# Substitutions in a minibinder against RimM

The target is ribosome maturation factor RimM from Bacillota.

Target sequence: MTVGQVTSAHGVRGELNLALLTDFPERVRRLKEVYLLAAQNVQGPYGVERARLAGGRAILKLGTIDTREAAQALKGWEVAVPKGEAVELPPGHYYYFQVVGLPVYSTAGEYLGRVSRIIDLPSNDVYVVEDETGRELLLPATHEVVKKIDLPGQRIEVELLPGLR

Starting binder sequence: MSRMERAMQQMLNMLRAVLESMLNRGYKIEKVTVRVMGVRGIYRVLVEIKYINNDGNVKYHYFLLEGMTKEEAEDLKRRAERVIREVL

This is the structural model for those sequences.
Amino acid sequence: MTVGQVTSAHGVRGELNLALLTDFPERVRRLKEVYLLAAQNVQGPYGVERARLAGGRAILKLGTIDTREAAQALKGWEVAVPKGEAVELPPGHYYYFQVVGLPVYSTAGEYLGRVSRIIDLPSNDVYVVEDETGRELLLPATHEVVKKIDLPGQRIEVELLPGLR
Amino acid sequence: MSRMERAMQQMLNMLRAVLESMLNRGYKIEKVTVRVMGVRGIYRVLVEIKYINNDGNVKYHYFLLEGMTKEEAEDLKRRAERVIREVL
């Protein structure tokens, strides 16, 4: 969910001026972590160290963005929150505790491992599937890859498209 | 320079800045990995930084660039690994 867009650097210590795009600007003061997006780039999460409102704008200090040069490079970038911070999930979405630990099979029946963790990205999640040897397979949680999350059967079915392995 | 090359360079510049800031702040960088993932001939590169902050908490930081050819993704991986070696 996009909350705003960086308009400029504020000061010399890496603060960002943000034009707010959210219907709920007061929630900006409660943000703990955000992602930065520009075209096909996604980066984060960045900890929100300070946030203040100034009319229809906000001024954010993000962890590890510590210089004017770094802040200036972010002009035009969007600021977003991960889906995993939502209070309620829309239909067809799953909480992480429902998915972590489930065995993962290909559509051909091959056991691939278990979901060891989920990388929560604004565009889509990435399931990290770890086999018995500790090798990791990273699967984008898209309809093209994740075909079924079978909670009653306690398994996940995926299609191994070319390039996933 | 192409649009994709600009995006790659931007990611690399930010990767360097973030890693340097983490070191300056005294964070312990535990592991940095660079993975190439492809779906239907379209590739993405994911950088994952596992670190411990000043409160002792294990945290992760990511850089993701999508929409590359295989050759571009392998090039970005090599360049990201070089940045990691240079900073760490």
């Amino acid at each position: 969910m996009t909350v705003g867009q960086v308009t400029s650097a504020h000061g010399v210590r890496g603060e960002l001026n943000l034009a707010l795009l959210t219907d709920f600007p007061e929630r900006v003061r409660r943000l703990k972590e955000v992602y930065l997006l520009a075209a096909q780039n996604v980066q984060g999460p960045y900890g929100v160290e300070r946030a203040r409102l100034a009319g229809g704008r906000a001024i954010l200090k993000l962890g590890t963005i510590d210089t004017r040069e770094a802040a200036q490079a972010l002009k035009g970038w969007e600021v977003a929150v991960p889906k995993g911070e939502a209070v309620e999930l829309p239909p067809g979405h799953y909480y992480y505790f429902q998915v972590v630990g489930l065995p993962v099979y290909s559509t051909a029946g091959e056991y691939l491992g278990r979901v060891s963790r989920i990388i929560d990205l604004p565009s889509n999640d990435v399931y990290v599937v770890e086999d018995e040897t500790g090798r990791e397979l990273l699967l984008p949680a898209t309809h093209e890859v994740v075909k079924k999350i079978d909670l009653p059967g306690q398994r996940i079915e995926v299609e191994l498209l070319p390039g996933l392995r | 320079m192409s649009r994709m090359e600009r995006a790659m360079q931007q990611m690399l510049n930010m990767l360097r800045a973030v890693l340097e800031s983490m070191l300056n702040r005294g964070y312990k960088i535990e592991k940095v990995t660079v993975r190439v993932m492809g779906v239907r001939g379209i590739y993405r590169v994911l950088v994952e930084i596992k670190y411990i902050n000043n409160d002792g908490n294990v945290k992760y930081h990511y850089f993701l660039l999508e929409g590359m050819t295989k050759e571009e993704a392998e090039d970005l991986k090599r360049r990201a690994e070089r940045v990691i070696r240079e900073v760490l």

All structures here, and all verdicts on whether binding rises, falls or holds, are computed rather than measured.

## 1. What does R25T do in the first helix?

Prediction: R25T scores below the starting design, which remains the current lead. Binder Arg25 forms salt bridges with target Glu49 and Asp66 and rests against Gly63 and Thr64, though it also lies near the target's positive Lys61. Short, neutral threonine holds no lasting contact, and the binder docks differently, suggesting that arginine helps position the helix.

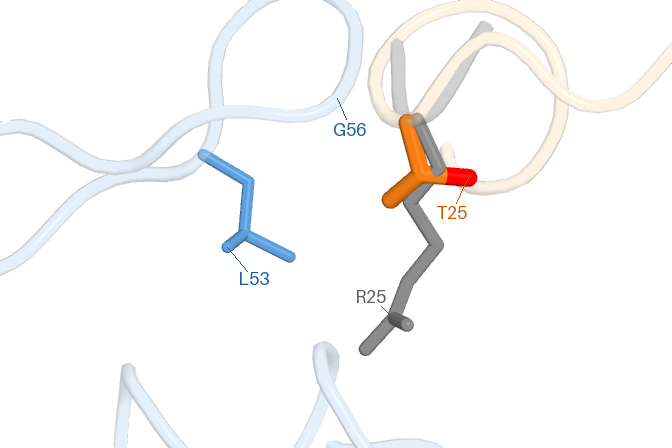
R25T with the old binder laid onto the new pose, showing the old side chain in gray, the new one in orange, and target Leu53 and Gly56 in blue. These views use one predicted model apiece and draw its polar contacts as dashes; the text follows the consensus of the predictions, so the two can differ.

## 2. How does the charge reversal R3E fare?

Prediction: R3E scores above the starting design and becomes the current lead. Neither arginine nor glutamate makes steady contact with the target from this spot early in the first helix, so contacts do not explain the gain. One possibility is that a negative charge suits the partially positive amino end of the helix.

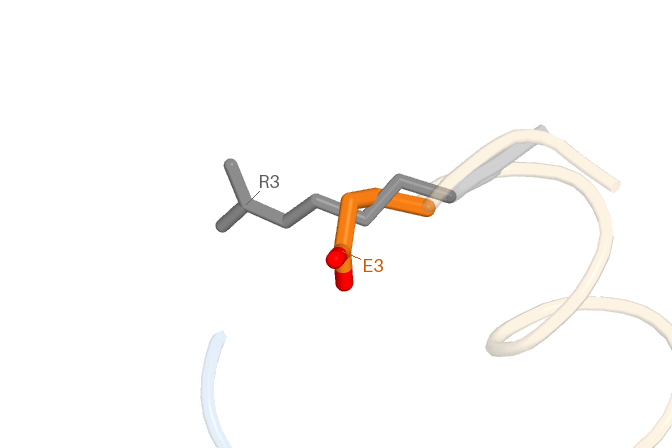
R3E, with no target residue close enough to be drawn.

## 3. What follows from L65V in the third strand?

Prediction: This variant scores above the current lead, so L65V is carried forward with R3E. Binder Leu65 lies against target Gln40 and Asn41, which the smaller valine only grazes. Elsewhere, binder Met4 settles against target Gln40, and binder Arg40 approaches the like-charged target Lys147. Valine's preference for strands may matter more than the packing it gives up.

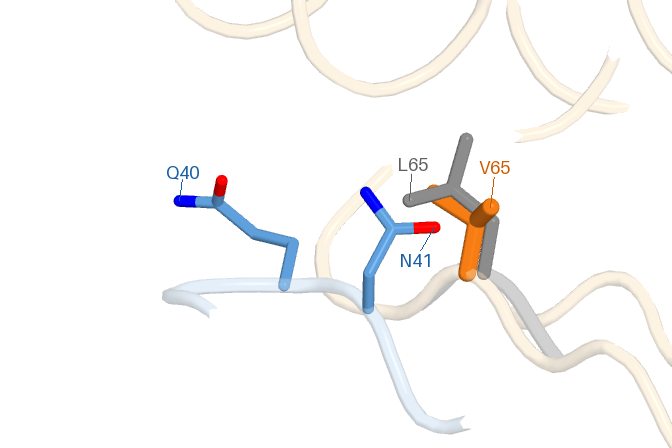
L65V beside target Gln40 and Asn41.

## 4. How does F63I compare in the same strand?

Prediction: F63I scores below the current lead and is dropped. Phenylalanine and isoleucine both touch target Gln43. Meanwhile, binder Val18 loses contact with target Thr64, whose backbone gains a hydrogen bond from binder Ser21. A flat ring may fit along the glutamine better than a branched chain does, though the contacts leave the cause unclear.

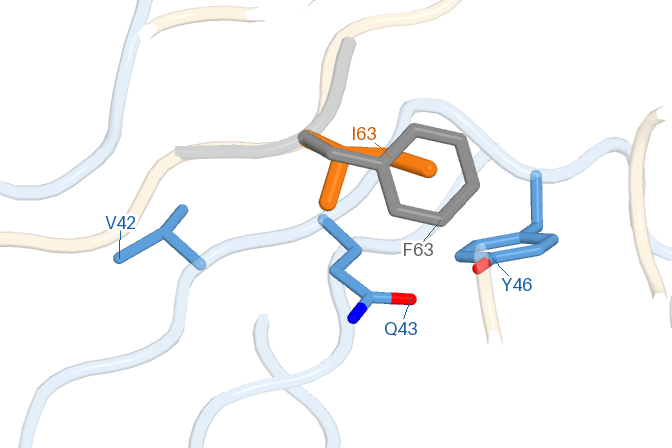
F63I with target Val42, Gln43 and Tyr46.

## 5. What happens when R25W puts a ring on the helix?

Prediction: R25W scores far below the current lead and is not kept. Tryptophan hydrogen-bonds to target Asp66, but a neutral ring cannot reproduce arginine's salt bridges to that residue and Glu49. Binder Val39 also loses contact with target Leu161. The missing charge pairs probably account for part of the drop, and the rigid bulk may add to it.

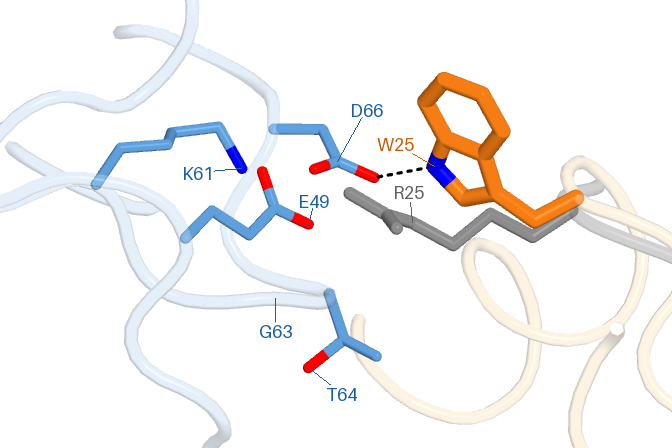
R25W among target Glu49, Lys61, Gly63, Thr64 and Asp66.

## 6. What is the effect of H61Y in the third strand?

Prediction: The variant scores far below the current lead, which stands. Binder His61 nestles against target Gly44 and Tyr46 and hydrogen-bonds to the backbone of Pro45. With tyrosine, the binder cannot be placed reliably, so its contacts are unknown. The longer side chain may not fit so close to the target backbone.

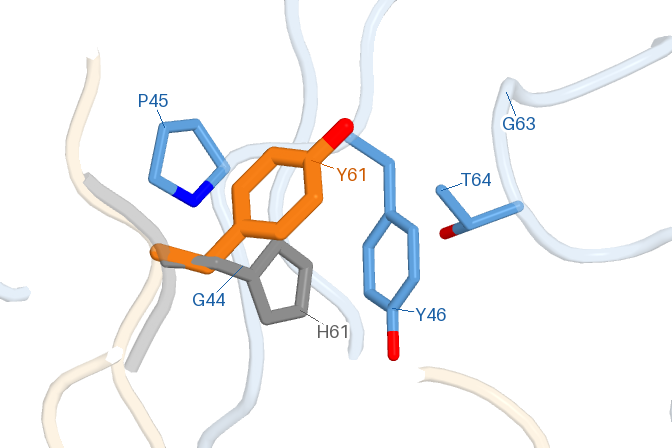
H61Y laid onto the earlier design's pose, near target Gly44, Pro45, Tyr46, Gly63 and Thr64.

## 7. What does S21G do by removing a side chain?

Prediction: S21G scores about level with the current lead, so serine stays. From the first helix, binder Ser21 touches target Thr64 and hydrogen-bonds to Asp66. Glycine hardly reaches either, while binder Met14 picks up target Ile65. The serine hydrogen bond appears dispensable, or the new packing offsets its loss.

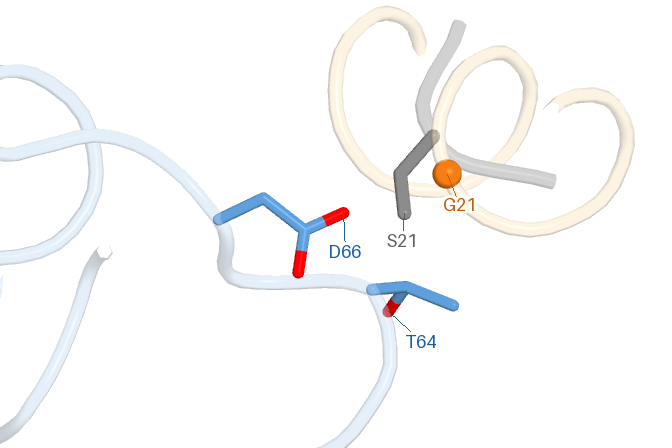
S21G next to target Thr64 and Asp66.

## 8. How does removing a hydroxyl with Y62F play out?

Prediction: Y62F scores below the current lead and is set aside. Binder Tyr62, in the third strand, pairs its backbone with target Gly44 and lies against Ile119 and Leu121. Phenylalanine keeps these contacts and adds target Tyr35, Val42 and Pro45, while binder Leu46 reaches target Leu138. The added packing does not explain the decline; perhaps this site prefers a ring with a polar tip.

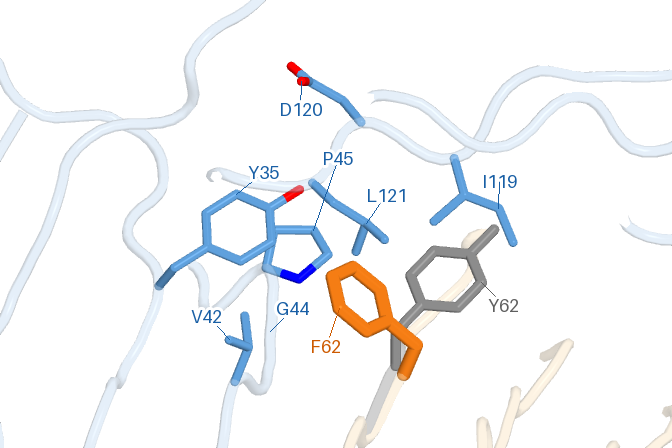
Y62F with target residues including Tyr35, Val42, Gly44, Pro45, Ile119 and Leu121.

## 9. What happens when E3R restores the original residue?

Prediction: With arginine back, the variant scores below the current lead, so Glu3 is retained. Either residue merely brushes target Gln40, and the decline comes despite a new hydrogen bond from binder Arg44 to target Asn124. Glutamate is thus favored with or without L65V, plausibly through helix stability or longer-range electrostatics.

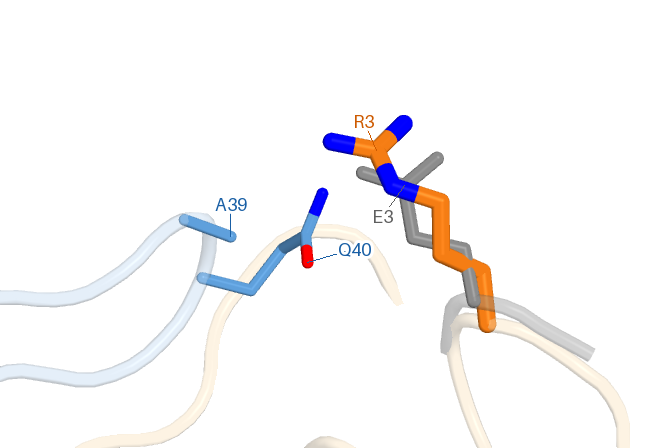
E3R near target Ala39 and Gln40.

## 10. How does H61N fare, with an amide replacing the ring?

Prediction: H61N scores below the current lead, and histidine remains. Asparagine preserves the contact with target Gly44 and the hydrogen bond to the Pro45 backbone, but loses Tyr46. Contacts around target Thr64 also shift: binder Val18 leaves, Tyr27 arrives and Ser21 bonds to its backbone. Losing the ring's packing on target Tyr46 may contribute to the cost in this design.

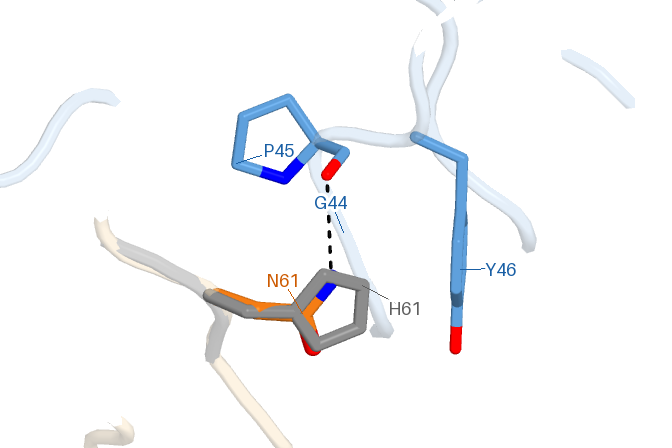
H61N alongside target Gly44, Pro45 and Tyr46.

## 11. What comes of R35H in the first strand?

Prediction: R35H roughly ties with the current lead and is not adopted. Histidine keeps arginine's packing against target Leu138 but gives up the salt bridge to Glu136. Binder Tyr62 also loses target Leu121. This salt bridge seems to add little, as can happen when water competes for both charges.

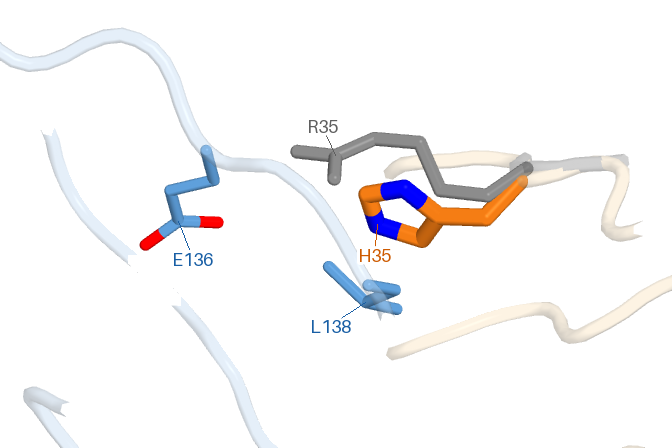
R35H with target Glu136 and Leu138.

## 12. Where does R25Y leave the design?

Prediction: R25Y scores far below the current lead and is discarded. Tyrosine lies against target Thr64 and Asp66, hydrogen-bonding to the aspartate and the threonine backbone, but the salt bridges to Glu49 and Asp66 disappear. Binder Arg44 also trades packing on target Pro140 for a hydrogen bond to Asn124. Threonine, tryptophan and tyrosine all lack arginine's charge, which points to that charge as important here.

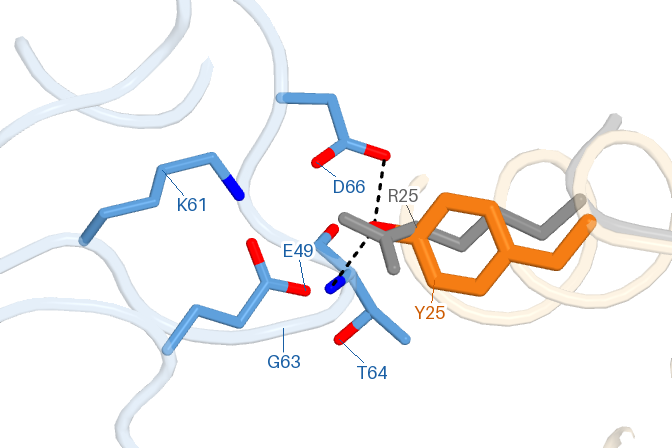
R25Y amid target Glu49, Lys61, Gly63, Thr64 and Asp66.

## 13. What does the branched side chain of H61T bring?

Prediction: This substitution scores far below the current lead, which is unchanged. No dependable docking arrangement emerges. Threonine generally suits strands, but it may be too short to reproduce histidine's hydrogen bond to the target Pro45 backbone. Since the larger tyrosine also unsettles the pose while asparagine does not, the reach of the polar group probably matters.

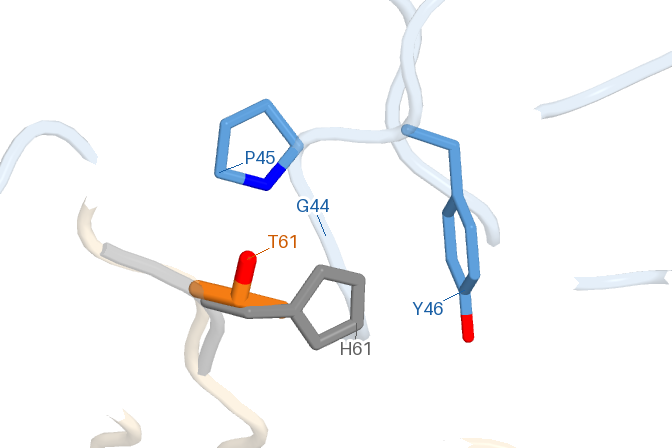
H61T laid onto the earlier design's pose, beside target Gly44, Pro45 and Tyr46.

## 14. How does the charge reversal E66K affect the design?

Prediction: E66K scores above the current lead and joins R3E/L65V. Lysine retains this third-strand position's backbone hydrogen bond with target Gln40 and now packs against that residue too. Nearby, binder Leu64 gains target Leu121 and Asn124, while binder Val18 loses target Tyr46. A closer fit along the strand may explain the gain, since lysine forms no salt bridge.

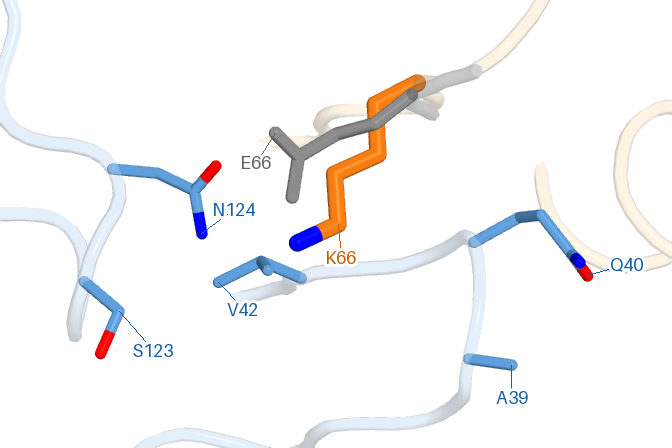
E66K with target Ala39, Gln40, Val42, Ser123 and Asn124.

## 15. What does M4P do near the start of the first helix?

Prediction: M4P scores about the same as the current lead, which keeps methionine. Binder Met4 rests on target Gln40, whereas proline only skims it, and binder Ala7 and Lys66 gain contacts with that glutamine. These may compensate, and proline is usually tolerated best in a helix's first turn.

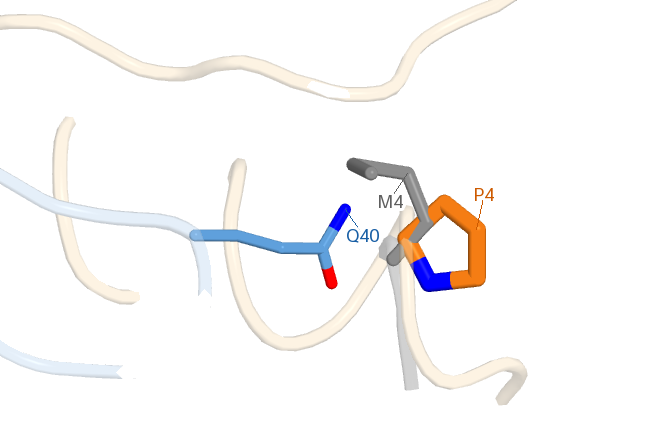
M4P next to target Gln40.

## 16. How does the small, polar serine of L64S compare?

Prediction: L64S scores below the current lead, so leucine stays in the third strand. The backbone hydrogen bond with target Val42 survives, but packing against Val42, Leu121 and Asn124 is lost. Binder Met37 and Arg44 also lose target Val126 and Pro140, respectively. This largely nonpolar patch appears to favor a hydrophobic side chain in addition to backbone pairing.

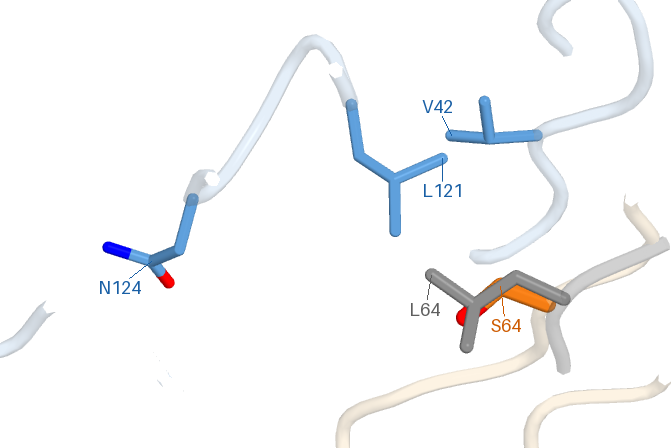
L64S among target Val42, Leu121 and Asn124.

## 17. What does H61N do with Lys66 present?

Prediction: H61N scores roughly even with the current lead and is not carried forward. Asparagine again keeps target Gly44 and the Pro45 backbone bond while losing Tyr46, and binder Leu64 loses target Leu121 and Asn124. The contacts do not explain why the earlier penalty fades. The value of histidine's ring apparently depends on the rest of the binder, which here differs only by E66K.

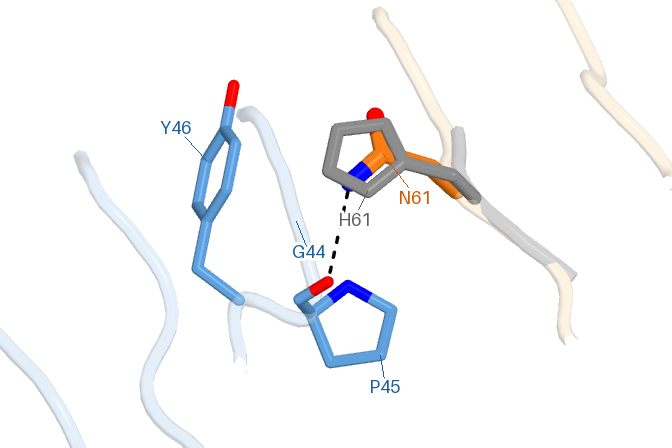
H61N with target Gly44, Pro45 and Tyr46.

## The final design

The best design carries R3E/L65V/E66K. It scores far above the starting design, and its interface is predicted with confidence.

Final binder sequence: MSEMERAMQQMLNMLRAVLESMLNRGYKIEKVTVRVMGVRGIYRVLVEIKYINNDGNVKYHYFLVKGMTKEEAEDLKRRAERVIREVL

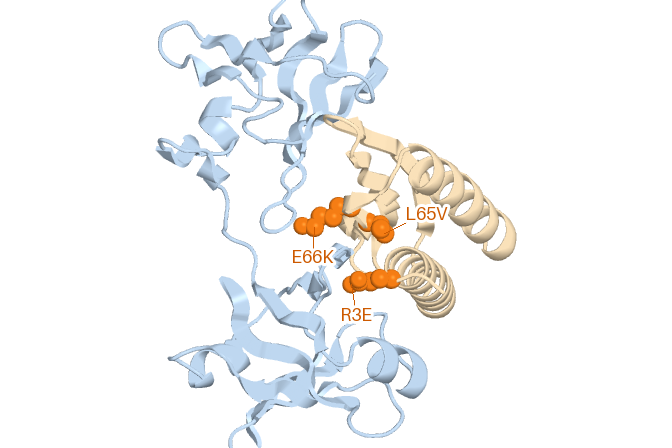
The whole final complex, with the target in pale blue, the binder in pale orange and the R3E/L65V/E66K side chains as orange spheres.

## What this target wants from a binder

The predictions favor a third strand that pairs backbone to backbone with the target, joining binder positions 62, 64 and 66 to target Gly44, Val42 and Gln40. Along it, they prefer tyrosine at 62, aromatic phenylalanine at 63, hydrophobic leucine at 64, compact valine at 65 and lysine at 66. Binder position 61 appears to need a side chain that hydrogen-bonds to the target Pro45 backbone, with histidine more dependable than asparagine.

On the first helix, the predictions favor binder Arg25 bridging target Glu49 and Asp66, and glutamate at position 3 despite its minimal contact. Binder positions 4, 21 and 35 each tolerate the one substitution tried.

The changes to avoid most, for predicted binding, are tryptophan or tyrosine at binder position 25 and tyrosine or threonine at 61. R25T, Y62F, F63I and L64S carry smaller but clear penalties.